Tuning a nanobody against a helix-turn-helix protein

The target is a helix-turn-helix domain-containing protein from Gammaproteobacteria. The site is a mostly helical surface that mixes charged side chains with hydrophobic ones.

Target sequence: MELSGFLAAMREREELSLRGLKERAADLDHAYIYRLEKGDRTSPSVDVRQKLAQALRLSEREAQVLELLAEQSVDDALYRLMLTDLRTPWEDMRDAARLSFRGERPTTEEAWMKRIQMIQDL

Starting nanobody: EVKLVESGGGLVQPGGSLRLSCAASGFRLSAAIAGWYRQTPGKQRDLVADILGGVYTNYGDSVKGRFTISRDNTKNTVYLQMNSLKPEDTAVYYCAAILLGNNLKQYWGQGTQVTVSS

The two are predicted to dock like this:
Amino acid sequence: MELSGFLAAMREREELSLRGLKERAADLDHAYIYRLEKGDRTSPSVDVRQKLAQALRLSEREAQVLELLAEQSVDDALYRLMLTDLRTPWEDMRDAARLSFRGERPTTEEAWMKRIQMIQDL
Amino acid sequence: EVKLVESGGGLVQPGGSLRLSCAASGFRLSAAIAGWYRQTPGKQRDLVADILGGVYTNYGDSVKGRFTISRDNTKNTVYLQMNSLKPEDTAVYYCAAILLGNNLKQYWGQGTQVTVSS
């Protein structure tokens, strides 16, 4: 999962046009939002991320996922766990994603759950 | 409101194929988990397959390699292609969706009967 794909999916969930999102996002430039969704721009500022989270009506977990996707891509299986396993603390999800960024990554939910458990046991 | 409408169930011979469809309204599949559960009388609903926005798929062990889940975002529809059907696949098949967010609310379709029999 990339930041671009996440933003597009959440905007579609809200049934918003780019103009509609701009109007909710305290007049963020809709051309800039378009470039973020296309992947032509990356690493939005803290202020932009806060406005997007509010305008897209992100949950707390979804806002945490936005913050991580602004820094790196996330394996699709881990992305699913992040959004569905709300019992696991975010810090453990985030740490699992950051460690896997540098090496061979799991590709299944089961393998990711094992890695998260190892982090929790430390 | 949120609505799931199933179609494609029926009677089929062992080794046959069926394709189930589930049309969603009131939400977008792009930000939801959608899929299929099945239930035989007196048992709980078991996961058959689900898909998160086309990026990740899950299958129950008994259907892996025989069933394929897919979606079409333009039609806001999720599909289950069922191949090599066996008598033990006989069940009521339910479309289900989990809307992502704070509470992960789950919605169900009406169910469609699949019967695998000679």

Residues are numbered sequentially along each chain, not by an antibody scheme. Every complex here is a computed model, and every binding outcome is a prediction rather than a measurement. Each mutant carries one or more swaps in the binder and is compared with the parent, the best design so far.

1. What happens with L104->P, in CDR3, where leucine rests against target T84 and L86? Predicted binding is improved, and this mutant becomes the parent. Proline keeps both contacts, but the nanobody shifts: among other changes, binder R28 leaves target E12 and R13, while framework R71 forms a salt bridge with that glutamate. Proline may restrict the loop to a shape that suits this placement.

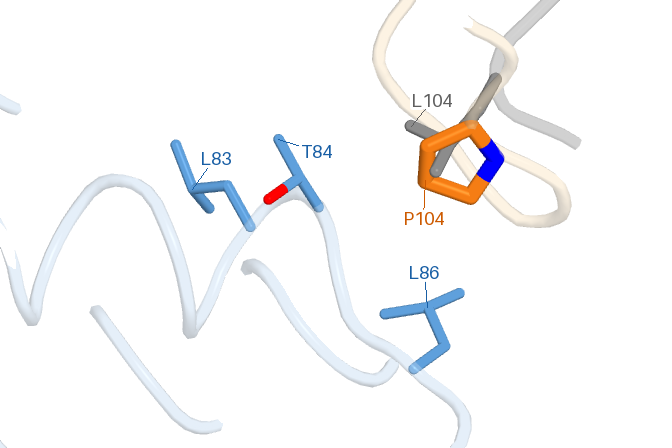
L104->P beside target L83, T84 and L86, with the old side chain gray, the new one orange and target residues blue. Dashes in these pictures mark polar contacts in a single prediction; the text counts only contacts that most of the models share.

2. How does G101->Y fare, given that this CDR3 glycine only grazes target S59, E62 and L86? It is predicted to diminish binding sharply. No reliable complex emerges, so we can only infer that tyrosine lacks room or that the loop needs glycine's backbone freedom.

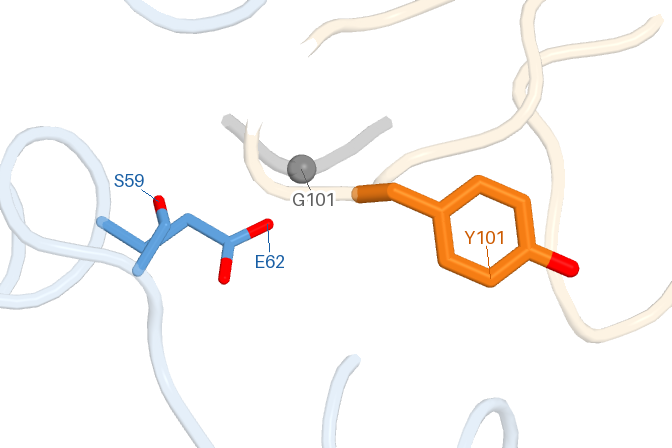
G101->Y with target S59 and E62.

3. What about S30->F + P104->L, where the CDR1 serine brushes target E12, R13 and E15, and the proline lies against target T84 and L86? The pair is expected to reduce affinity, and the binder's placement becomes uncertain. The bulky ring, the loss of proline or both could be responsible.

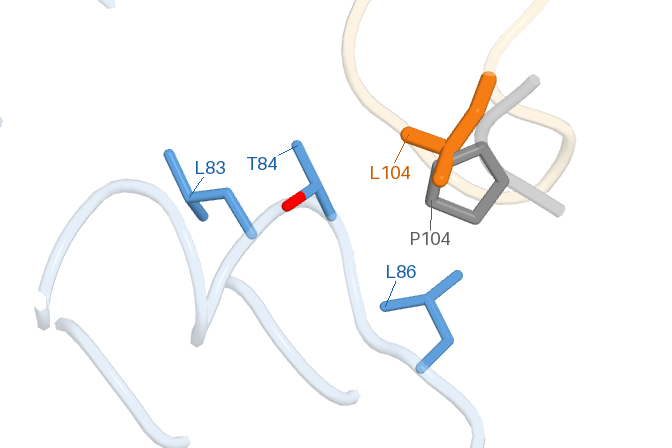
P104->L with target L83, T84 and L86.

4. Does moving a branch matter in L52->I, where the CDR2 leucine contacts target A9 and Y79? Predicted binding is essentially unchanged, and the parent stays. Isoleucine keeps target Y79 and trades A9 for M1, suggesting that either of these similar hydrophobic side chains can serve.

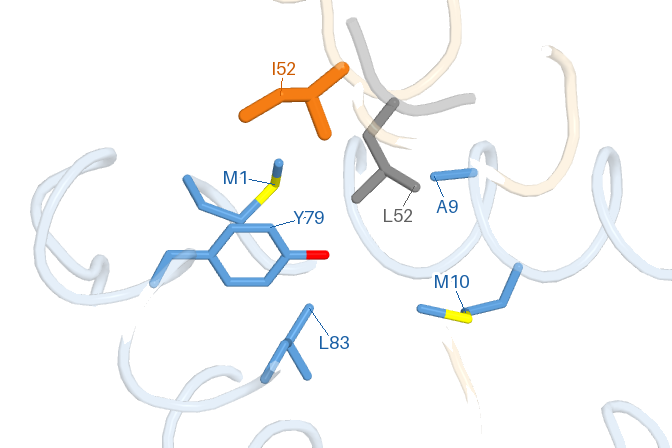
L52->I among target M1, A9, M10, Y79 and L83.

5. What follows from G53->T, at a CDR2 glycine in faint contact with target A9 and E12? Predicted binding is reduced. The mutant has no dependable pose to inspect, but a branched side chain may crowd the target helix or strain the binder's turn.

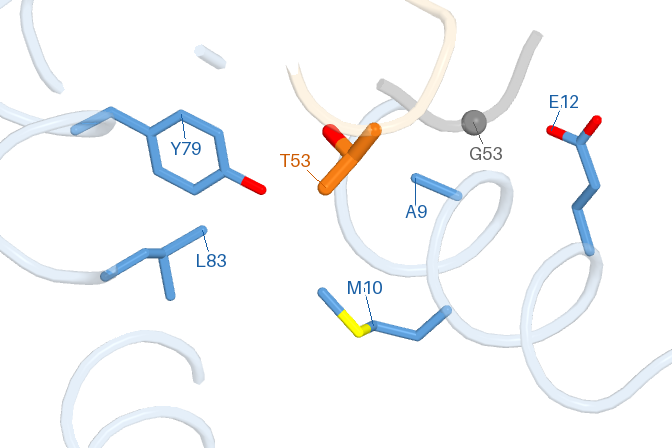
G53->T near target A9, M10, E12, Y79 and L83.

6. What does one more methyl group do in S30->T, where serine just reaches target E12, R13 and E15? The swap is expected to enhance affinity and is carried forward. Threonine settles against target E12, perhaps because a small side chain less polar than serine suits the glutamate's carbon stem.

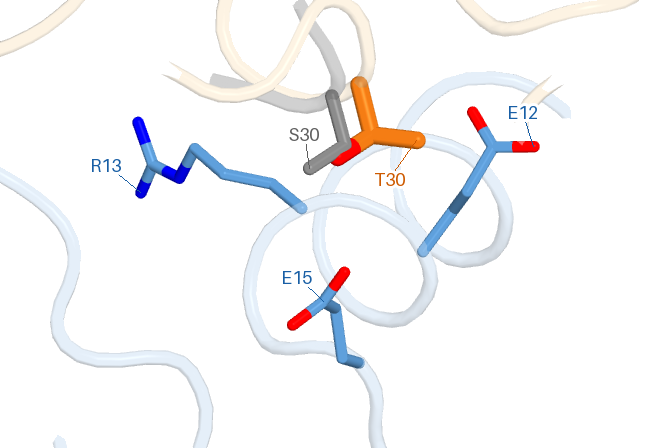
S30->T with target E12, R13 and E15.

7. How does a small side chain behave in G101->S, where glycine skims target S59, E62 and L86? It is predicted to be severely damaging, leaving no trustworthy pose. Since serine and tyrosine both fare badly, this position probably requires glycine's flexibility or its lack of a side chain.

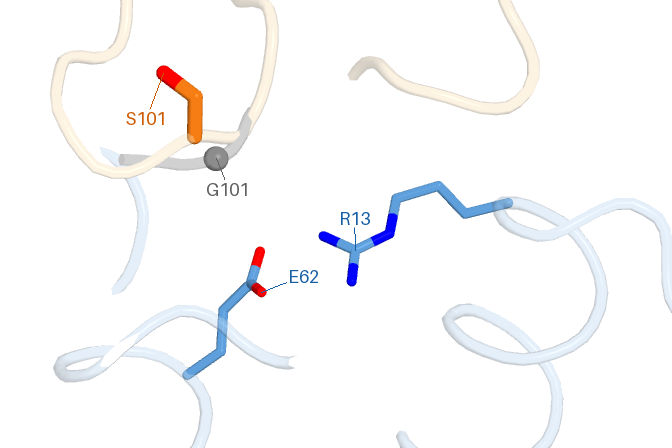
G101->S with target R13 and E62.

8. What comes of I33->V, which shortens a CDR1 side chain lying against target R80? Predicted binding is reduced. Valine still touches that arginine, but binder N58 no longer does, while binder R28 picks up target E15. Isoleucine's extra carbon may give a snugger fit along the arginine's long stem.

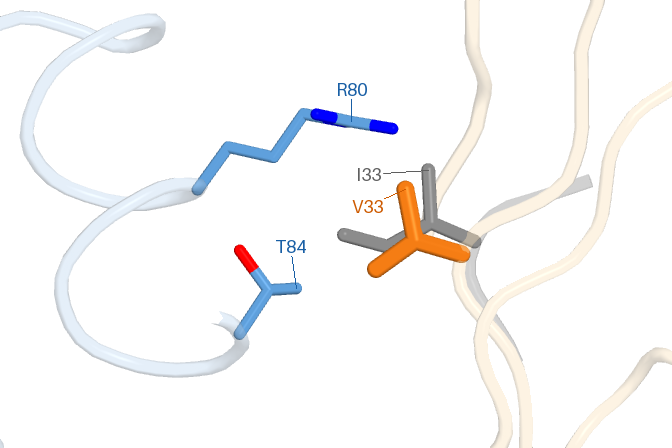
I33->V with target R80 and T84.

9. What should we expect from T30->M + L52->W, which enlarges residues touching target E12 and Y79, respectively? Together they are predicted to diminish binding greatly. Both keep their partners, with methionine adding target E15 and tryptophan also contacting target M1, F6 and A9. More contact need not mean a better fit: crowding is plausible, though neither swap can be singled out.

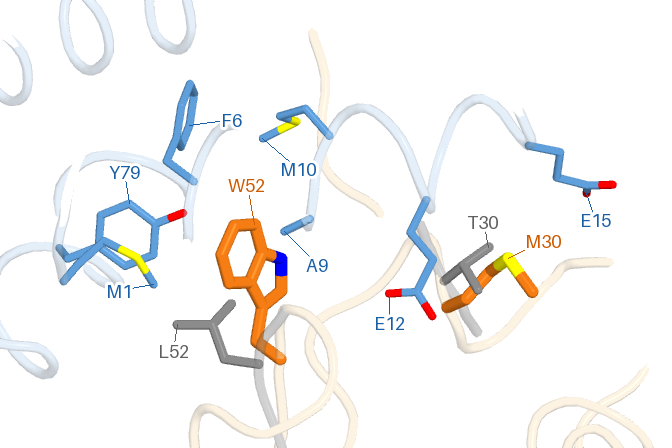
T30->M + L52->W among target M1, F6, A9, M10, E12, E15 and Y79.

10. And T30->F alone, replacing the threonine that leans on target E12? Predicted binding is greatly reduced, and no convincing arrangement is found. This time the loss belongs to phenylalanine, whose large nonpolar ring likely fits poorly among the charged target residues nearby.

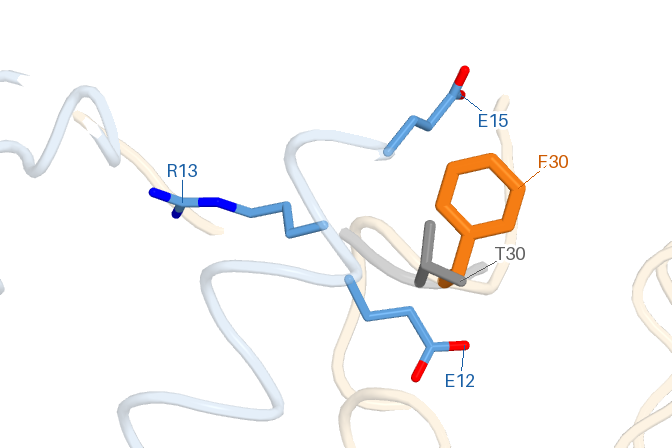
T30->F with target E12, R13 and E15.

11. What of A34->M + Q106->R, in CDR1 and CDR3, where neither old residue makes steady contact with the target? The pair is predicted to boost binding strongly, and both swaps enter the parent. Arginine forms a salt bridge with target E109, while methionine has no steady partner. Binder L52 gains target D76, and the backbones of binder G54 and G101 hydrogen-bond to target E12 and E62, respectively, although some other contacts lapse. The new charge pair is an appealing explanation, but methionine might reposition the loops from within, so the credit cannot be divided.

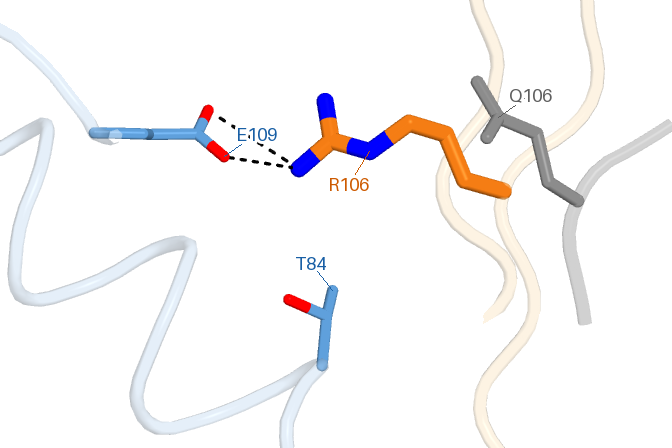
Q106->R with target T84 and E109.

12. How does R28->L + T30->I turn out, when the arginine has a salt bridge to target E15 and the threonine touches target E12? It is expected to reduce affinity substantially. Leucine hardly reaches target E15, isoleucine contacts both glutamates, and binder L52 slips from target M1, D76 and R80 toward A9. Losing a charge pair probably hurts, though isoleucine's bulk may contribute.

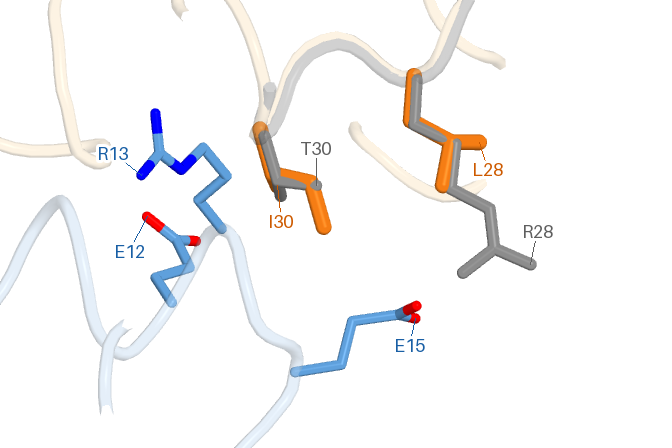
R28->L + T30->I with target E12, R13 and E15.

13. Does the hydroxyl beside target E12 matter when T30->V replaces it with a methyl group? The swap is predicted to be tolerated, with no clear gain, so the parent keeps threonine. Valine contacts target E12 and R13, suggesting that the hydroxyl is dispensable.

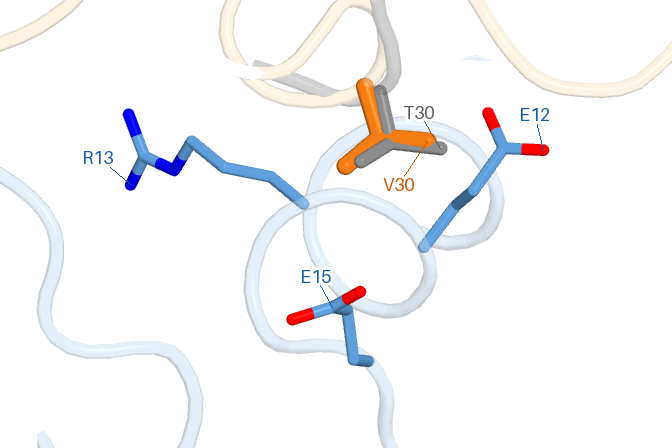
T30->V with target E12, R13 and E15.

14. What does P104->L do by itself, now that proline sits against target L83, T84 and L86? Restoring the original leucine is predicted to be highly damaging. The modeled placement is unreliable, consistent with the idea that proline holds CDR3 in a shape on which the present interface depends.

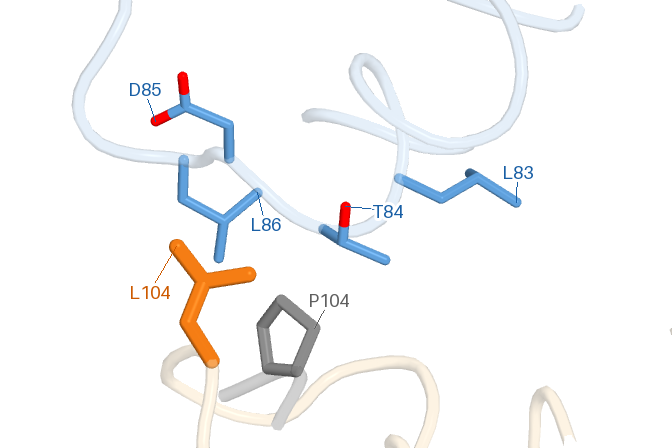
P104->L with target L83, T84, D85 and L86.

15. What is the effect of I98->Q, at a CDR3 residue packed against target R80 and T84? Predicted binding is markedly reduced. Glutamine keeps only T84, binder L52 loses target D76 and R80, and binder G54 loses its hydrogen bond to target E12. A polar amide seems a poor substitute for hydrophobic packing that may also help seat CDR2.

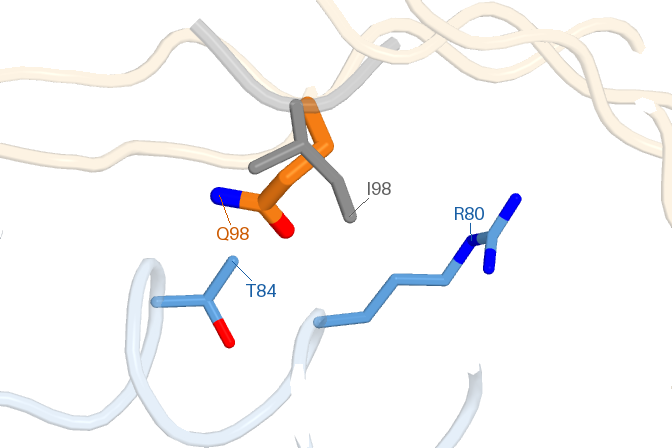
I98->Q with target R80 and T84.

16. What happens when T30->A trims the side chain resting on target E12? Predicted binding is about unchanged, and the parent is retained. Alanine preserves that contact, binder R28 exchanges its salt bridge to target E15 for a hydrogen bond to the backbone of target R13, and binder N58 hydrogen-bonds to target D76. A small side chain appears sufficient here, even without branching.

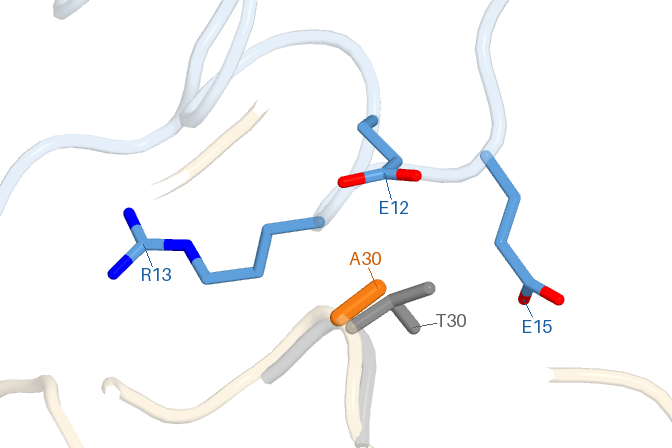
T30->A with target E12, R13 and E15.

The best design overall is mutant 11, which carries S30->T + A34->M + L104->P + Q106->R. Its modeled interface is confident, and its predicted binding is greatly improved over the start.

Final nanobody: EVKLVESGGGLVQPGGSLRLSCAASGFRLTAAIMGWYRQTPGKQRDLVADILGGVYTNYGDSVKGRFTISRDNTKNTVYLQMNSLKPEDTAVYYCAAILLGNNPKRYWGQGTQVTVSS

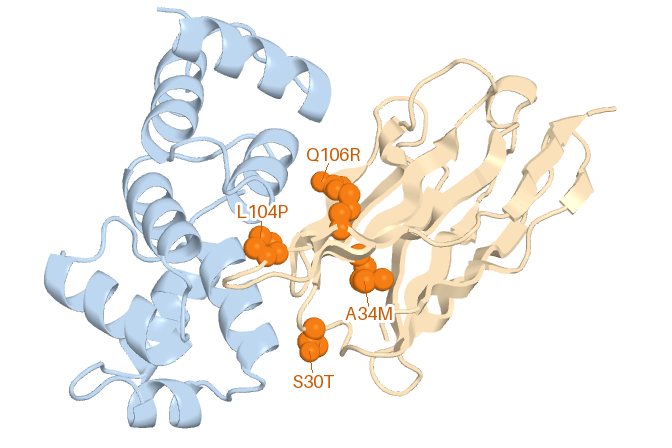
The final complex, with the target pale blue, the binder pale orange and side chains that differ from the start as orange spheres.

So what does this target want from a binder? The predictions favor medium-sized hydrophobic side chains around target Y79, R80, L83 and T84, supplied by binder I33, L52, I98 and L100, with proline at 104 against target L83, T84 and L86. Complementary charges surround this patch: binder D50 pairs with target R80, and binder R28, R71 and R106 pair with target E15, E12 and E109, respectively. The benefit of R106 is seen only together with binder M34.

The predictions also favor glycine at binder positions 53 and 101, and a small threonine, valine or alanine at 30. They argue against phenylalanine at 30, shortening I33, making I98 polar or returning leucine to 104. Tryptophan at 52 and removal of the charge at 28 deserve caution too, though each appears only alongside a larger residue at 30.